The target is UPF0301 protein MS0260, from Gammaproteobacteria.

Target sequence: MELQDKLLIAMPNLQDSYFSQSVIYICEHNEQGAMGLVLNQVTDLSIAELVAKLNFMMADGRHYPETYVFAGGPVSMDRGFILHTATERTFEHSYRVTDNLQLTTSEDVIETFGTPEAPEKYLVALGCATWTSGQLEKEIADNDWLVVPANNHILFDVPWAECWTAAQQLLGFQPANLVAEAGYC

Starting minibinder: SKISLKDIVEKKVNYQLEMIKKMSKKERKKQKKEIRKLIKSLKNGEDDDSSIAGSGGSSNFPYQGFIKDVKGLRKIYIKKYKEALKELDKID

Structure prediction before any mutation:
């Protein structure tokens, strides 16, 4: 699980037309491959519109984030992926990414939005990115991605349009770490 | 700026097309067959593209569809996949 809970920052030499200049959060990484969510692109579907489209009861006076549903990647674009802080409520289809973060693919988590049962912080994506066995490791070895630690601020608080710049600043604040991990002697 | 759902569909289909173009002729022929099946399924209200390159056919997550109100996007998918088939026919 070396890459789970990491951010991938697309290097300039990445030739993939979809993932050029992307920032991707890795939700799962194992012998079968990897799965992640692109964080630097959103759709024109707001959280309020999503709740309305799913016919959920909208309580008066509830606040929704003034954010939009992310374009999480080219895989399963008709399906939703909700990355959120951990809650005590059990959701029908949920995976624990870390002690503090869950990935939920059932709509029951969306039913909690605007209520006290909602996760403290969340983002919603349509679609995801996937890698087959060994594929992500090869792409990193080919210098397609820089790997940095994730944190809740960059996941939930940084506006999507600033996500790539904010991720770059993490590299700028860690020049010794970057050089050591890149293998410069 | 934000990207429309229509533009996301176009970006997805173009991504899949670029991957198919890099395949051998035999693999492309198989992919064209799967695209034709998908177009037929989309006309009938289905939307499983798991057999198309770039769709991510393997998953460790139980992916439950919770957004079924992508009305109008099926027509855009059908149009774009038909265009992709025409482009692949020019290569083969």
């Amino acid at each position: 699980m070396e890459l789970q809970d990491k951010l991938l920052i697309a290097m300039p030499n990445l030739q993939d037309s979809y993932f050029s200049q992307s920032v991707i959060y890795i939700c799962e990484h194992n012998e079968q491959g990897a799965m992640g969510l692109v964080l630097n692109q959103v759709t024109d579907l707001s959280i309020a519109e999503l709740v309305a489209k799913l016919n959920f009861m909208m309580a008066d006076g509830r606040h929704y984030p003034e954010t939009y549903v992310f374009a999480g990647g080219p895989v399963s674009m008709d399906r939703g992926f909700i990355l959120h802080t951990a809650t005590e409520r059990t959701f029908e289809h949920s995976y624990r990414v870390t002690d503090n973060l869950q990935l939920t693919t059932s709509e029951d988590v969306i039913e909690t939005f605007g209520t006290p049962e909602a996760p403290e912080k969340y983002l919603v994506a349509l679609g995801c990115a996937t890698w087959t066995s060994g594929q992500l490791e090869k792409e990193i070895a080919d210098n397609d991605w820089l790997v940095v630690p994730a944190n809740n601020h960059i996941l939930f608080d940084v506006p999507w349009a600033e996500c790539w710049t904010a991720a770059q600043q993490l590299l700028g604040f860690q020049p010794a770490n970057l050089v050591a991990e890149a293998g410069y002697c | 700026s934000k990207i429309s759902l229509k533009d996301i569909v176009e970006k997805k289909v173009n991504y899949q097309l670029e991957m198919i173009k890099k395949m051998s002729k035999k693999e492309r022929k198989k992919q064209k067959k799967e695209i034709r099946k998908l177009i037929k399924s989309l006309k009938n209200g289905e939307d499983d593209d798991s057999s198309i390159a770039g769709s991510g056919g393997s998953s460790n997550f139980p992916y439950q569809g919770f957004i079924k109100d992508v009305k109008g996007l099926r027509k855009i998918y059908i149009k774009k996949y038909k265009e992709a088939l025409k482009e692949l026919d020019k290569i083969d």

However plausible they look, the structures and binding effects described here are computed predictions, not measurements.

Our first mutant carries two swaps, I8->W and Q64->K. In the binder's first helix, I8 rests against target T43, A71 and M77, while Q64, in a long loop, touches target H93. The mutant ranks higher than the start and becomes the parent sequence, on which we build. W8 keeps those contacts, reaches target G73 and L126, and hydrogen-bonds to target Y18, whereas K64 only grazes target R79. The large indole ring, with its hydrogen-bond donor, is the likelier contributor, but the swaps are not tested separately.

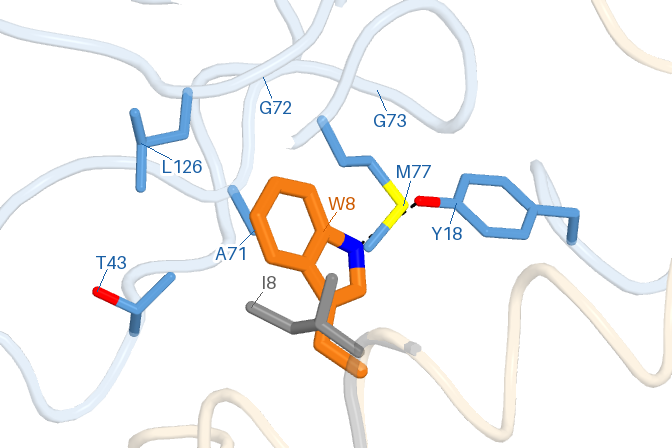
I8->W near target Y18, T43, M77 and L126, with the old side chain gray, the new one orange and target residues blue. Each close-up shows one of several predicted models, with close polar atoms joined by dashes; the text counts only contacts that most of the models share.

Next come K11->M and V70->L. Helix residue K11 lies against target Y18, and loop residue V70 against target L50. Together they are predicted to be deleterious, so we keep neither. M11 still touches Y18, but L70 leaves L50 and only brushes target K53, D78 and L126. Binder K68 also loses a salt bridge to target E107. Leucine may fit less well than valine, though either swap could be responsible.

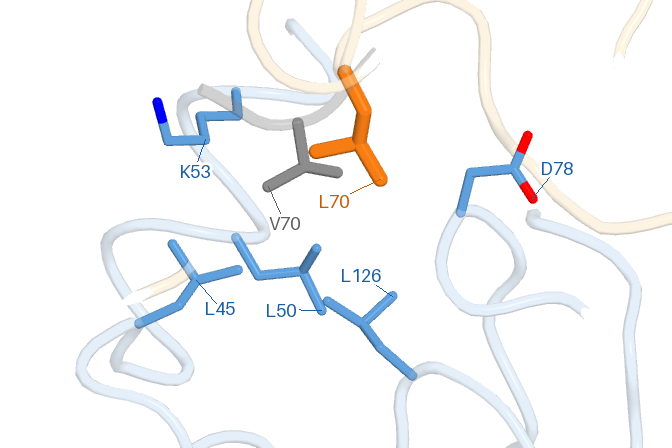
V70->L amid target L45, L50, K53, D78 and L126.

Now take K2->P with S58->G. Near the binder's N-terminus, K2 touches target V42, D44 and Y68; loop residue S58 has no lasting contact. The pair is predicted to be neutral, and the parent sequence stays. Proline keeps lysine's partners and adds target W160. The salt bridge from binder K68 disappears here too, suggesting that it matters little.

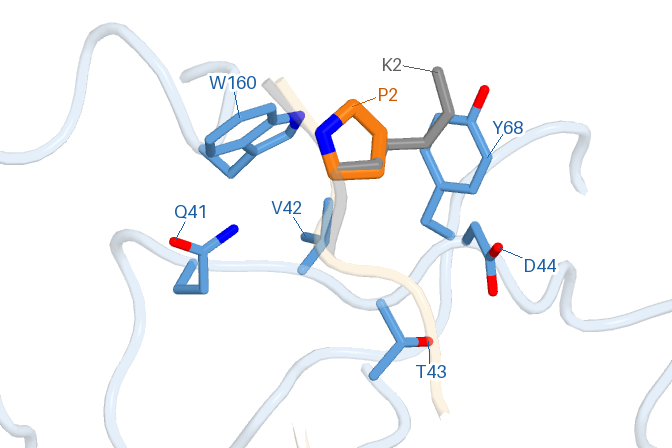
K2->P beside target V42, D44, Y68 and W160.

What about K2->T alone, replacing that same lysine against target V42, D44 and Y68? It ranks level with the parent sequence and is set aside. Threonine holds those contacts and adds target T43, so this position seems not to need a positive charge.

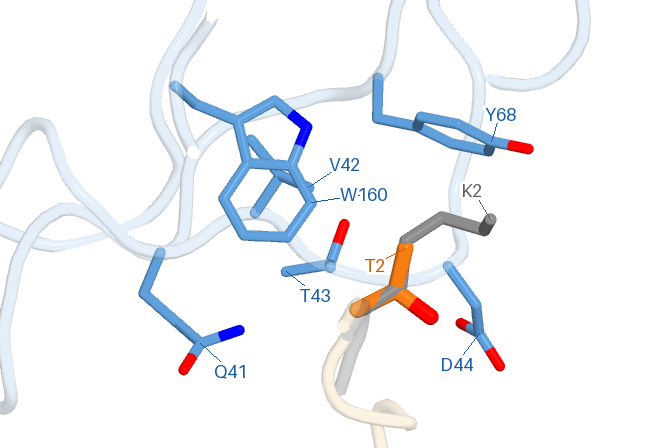
K2->T beside target V42, T43, D44 and Y68.

With K71->N, we replace a loop lysine that touches target L45 and forms a salt bridge with target E49. The prediction hardly moves, and lysine stays. Asparagine hydrogen-bonds to target K53 instead, so one polar interaction may be standing in for another.

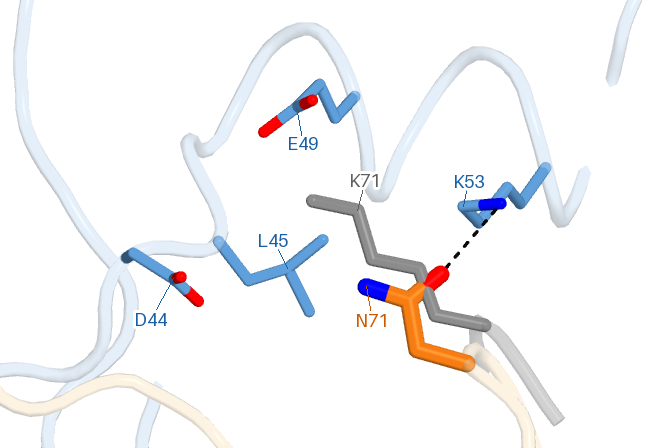
K71->N with target L45, E49 and K53.

Back in the first helix, K12->S shortens a residue that touches target P74 and M77 and hydrogen-bonds to the P74 backbone. This mutant comes out ahead in the prediction and is our new parent sequence. Serine retains both neighbours and hydrogen-bonds to target Y18. Elsewhere, binder S55 and Y77 gain hydrogen bonds to target T130 and M77, respectively, and binder D47 no longer sits close to the like-charged target D78. A small hydroxyl side chain probably suits this spot and may let the surrounding interface settle.

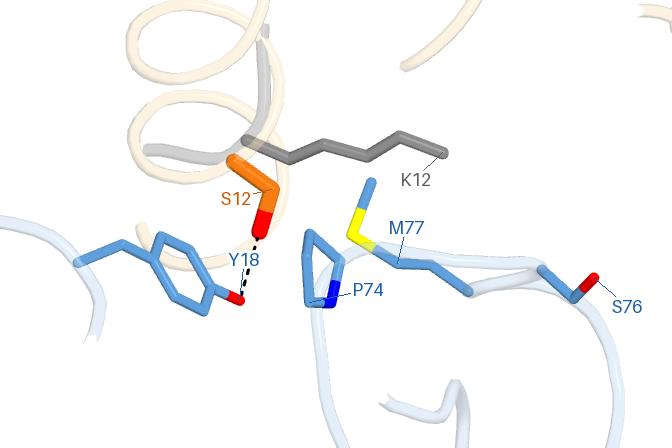
K12->S among target Y18, P74 and M77.

In the third helix, L73->F puts an aromatic ring where leucine leans on target D78. The predicted effect is neutral, so we keep leucine. Phenylalanine reaches target M77 as well, but binder Y77 loses its hydrogen bond to that residue's backbone, perhaps cancelling any gain.

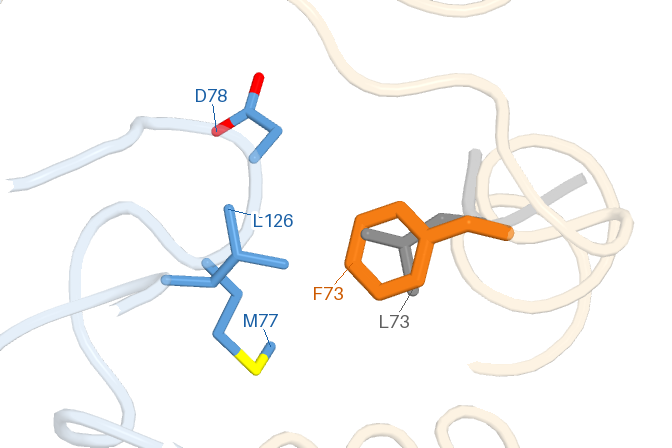
L73->F near target M77, D78 and L126.

K64->R revisits the long loop, where K64 now makes a backbone hydrogen bond to target R79. The mutant comes out even in the prediction and is not carried forward. The backbone of R64 bonds to target T105 instead. Since both residues work through the main chain, the choice between these basic side chains may matter little.

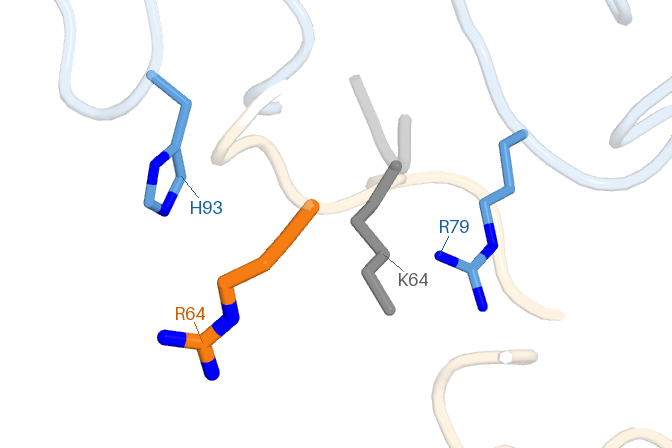
K64->R with target R79 and H93.

The swap D47->E lengthens an acidic loop residue that only skims target R79. The ranking is about the same, and aspartate remains. Glutamate makes equally faint contact, so its extra reach apparently brings no firmer charge pairing.

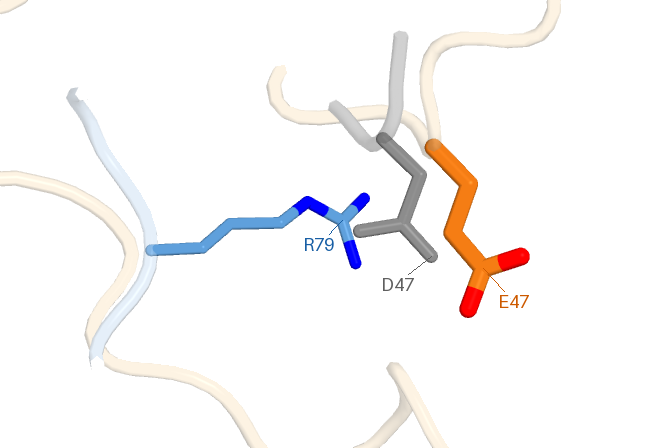
D47->E alongside target R79.

Consider L42->V together with G65->M. L42, in the second helix, scarcely meets target D78, while loop residue G65 lightly touches target R79, G80, F81 and T105. This mutant is predicted to be neutral, leaving the parent sequence unchanged. V42 stays peripheral, but M65 settles against target G80, I82, E107 and I110 and makes a main-chain hydrogen bond with T105. Binder Y77 loses its bond to target M77. The contacts do not clearly explain why so much new packing brings no benefit.

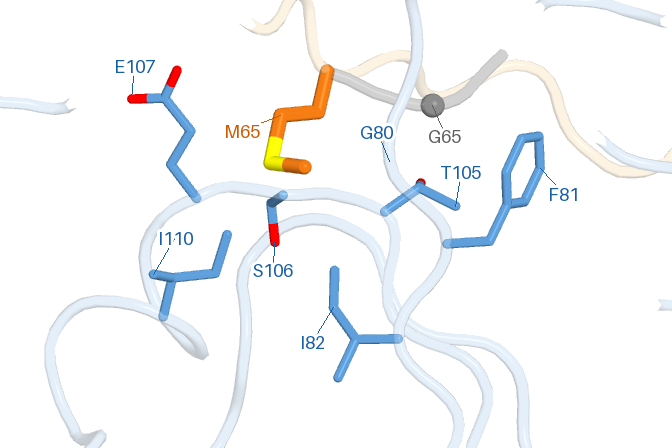
G65->M among target G80, I82, T105, E107 and I110.

L5->R introduces a charge into the first helix, where leucine lies against target T43 and makes a backbone hydrogen bond to target D44. The mutant ranks lower and is dropped. Arginine forms salt bridges with target D44 and E49 and touches L45, but gives up leucine's interactions. Binder L73 and R74 also lose their contacts with target D78. Charged groups pay to shed water, so the new bridges may not repay what is lost.

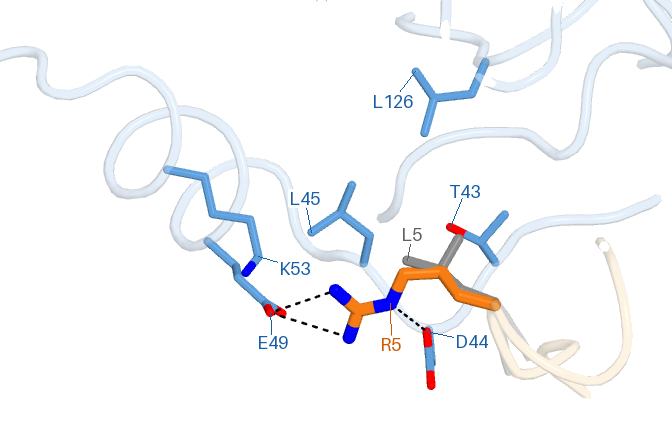
L5->R near target T43, D44, L45 and E49.

Now we pair Y15->V with L73->S. In the first helix, Y15 touches target D16, Y18 and F19 and hydrogen-bonds to D16; L73 rests on target D78. The pair comes out behind in the prediction, and the parent sequence stands. Valine hardly reaches Y18, S73 has no persistent contact, and binder S12 loses its hydrogen bond to Y18. Both smaller side chains cover less of the target, a likely cost that we cannot divide between them.

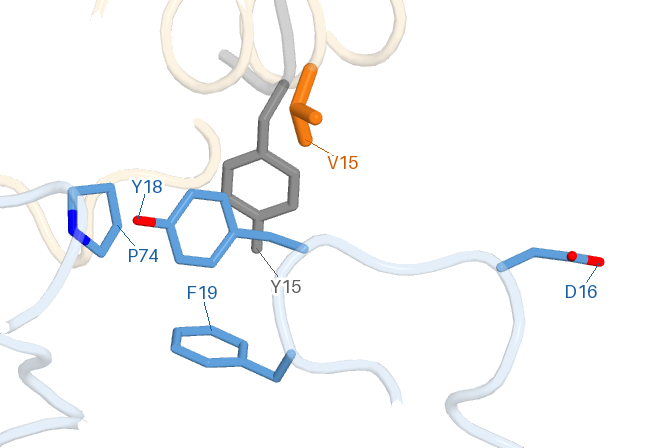
Y15->V facing target D16, Y18, F19 and P74.

We return to K2->P, this time alone, with the lysine still against target V42, D44 and Y68. It ranks alongside the parent sequence and is not adopted. Proline again adds target W160 to those partners, which supports the view that this position is tolerant.

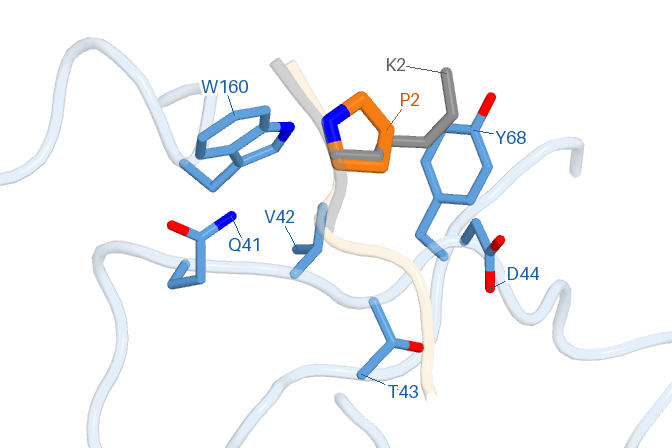
K2->P with target V42, D44, Y68 and W160.

The next mutant combines two loop swaps, G56->S and Y63->F. G56 shares a main-chain hydrogen bond with target T132, and Y63 touches target E28, M35, Y95, L103 and T105. The prediction is neutral, and neither swap is kept. S56 merely grazes target T130, while F63 retains only T105. The contact losses leave this even result unexplained.

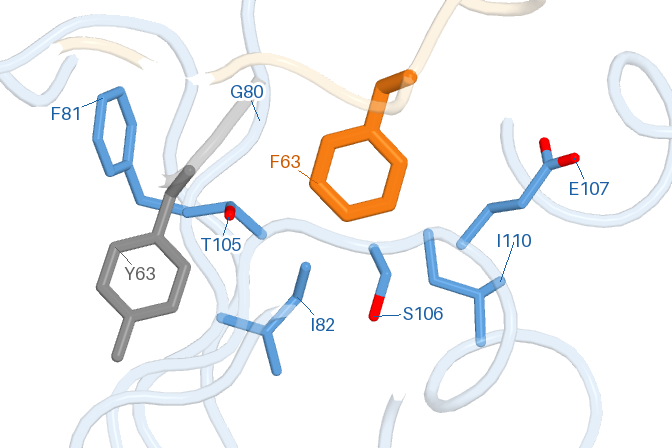
Y63->F near target F81, T105 and E107, with the old binder laid onto the new pose.

K68->V changes a loop lysine that touches target L54 while its backbone hydrogen-bonds to that of target D78. The swap is predicted to be beneficial and joins the parent sequence. Valine preserves the backbone bond and nestles against target L50 and L126. Binder G65 gains a backbone hydrogen bond to target R79, although binder Y15 lets go of target D16. A compact, nonpolar side chain plausibly suits these leucines better than a long, charged one.

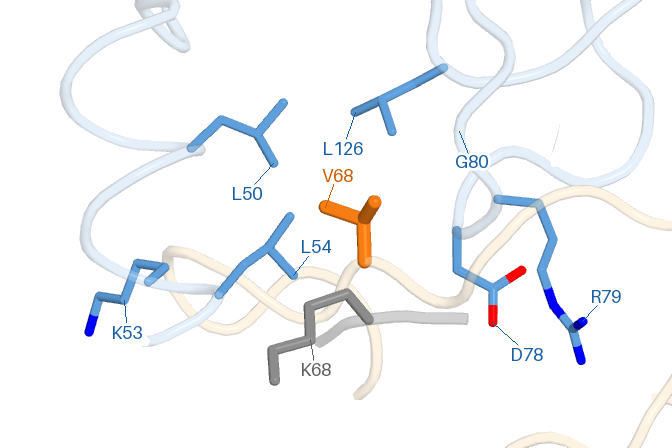
K68->V among target L50, L54, D78 and L126.

Take I3->M with I67->H. Near the N-terminus, I3 touches target Q41 and forms main-chain hydrogen bonds with V42 and D44; loop residue I67 lies against target R79. The mutant ranks about level, so both isoleucines stay. The replacements keep the same contacts, as we might expect where backbone bonds do part of the work, though binder S12 loses touch with target Y18.

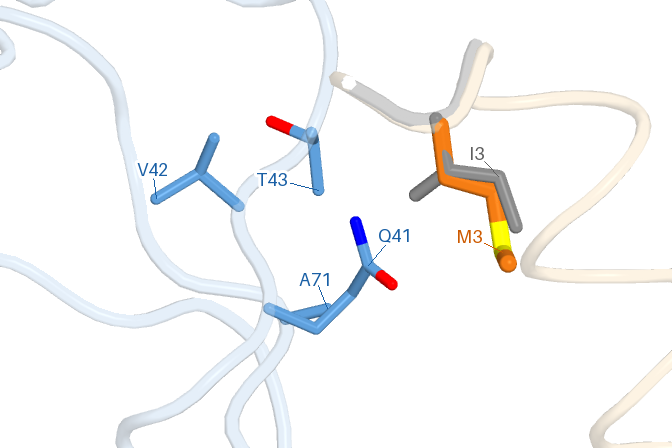
I3->M beside target Q41, V42, T43 and A71.

The best design of the series therefore carries I8->W, K12->S, Q64->K and K68->V. It ranks far higher than the start, and its interface is predicted with confidence.

Final sequence: SKISLKDWVEKSVNYQLEMIKKMSKKERKKQKKEIRKLIKSLKNGEDDDSSIAGSGGSSNFPYKGFIVDVKGLRKIYIKKYKEALKELDKID

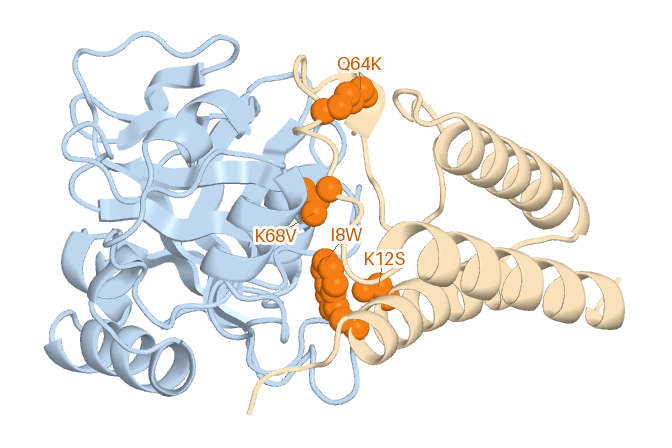
The whole final complex, with the target pale blue, the binder pale orange and the side chains that differ from the start as orange spheres.

So what does this target want from a binder? Along the first helix, the predictions favor leucine at position 5 against target T43, a small hydrogen-bonding residue at 12 beside target Y18, and probably large aromatics at 8 and 15, although those two change only in paired swaps. In the long loop, they favor a compact hydrophobic residue at 68, facing target L50 and L126. The modelled interface also rests on features never removed by a swap: the backbone pairing of binder I3 with target V42 and D44, and binder F66 lodged among target L54, I82 and I110.

Binder positions 2, 47 and 71 tolerate the swaps tried, and position 64 takes lysine or arginine equally. The predictions argue against arginine at 5, against shrinking 15 and 73 together, and against combining methionine at 11 with leucine at 70. Extra contacts alone do not ensure a higher rank; the predictions tend to favor side chains that match the local size and polarity of the target while preserving the packing around them.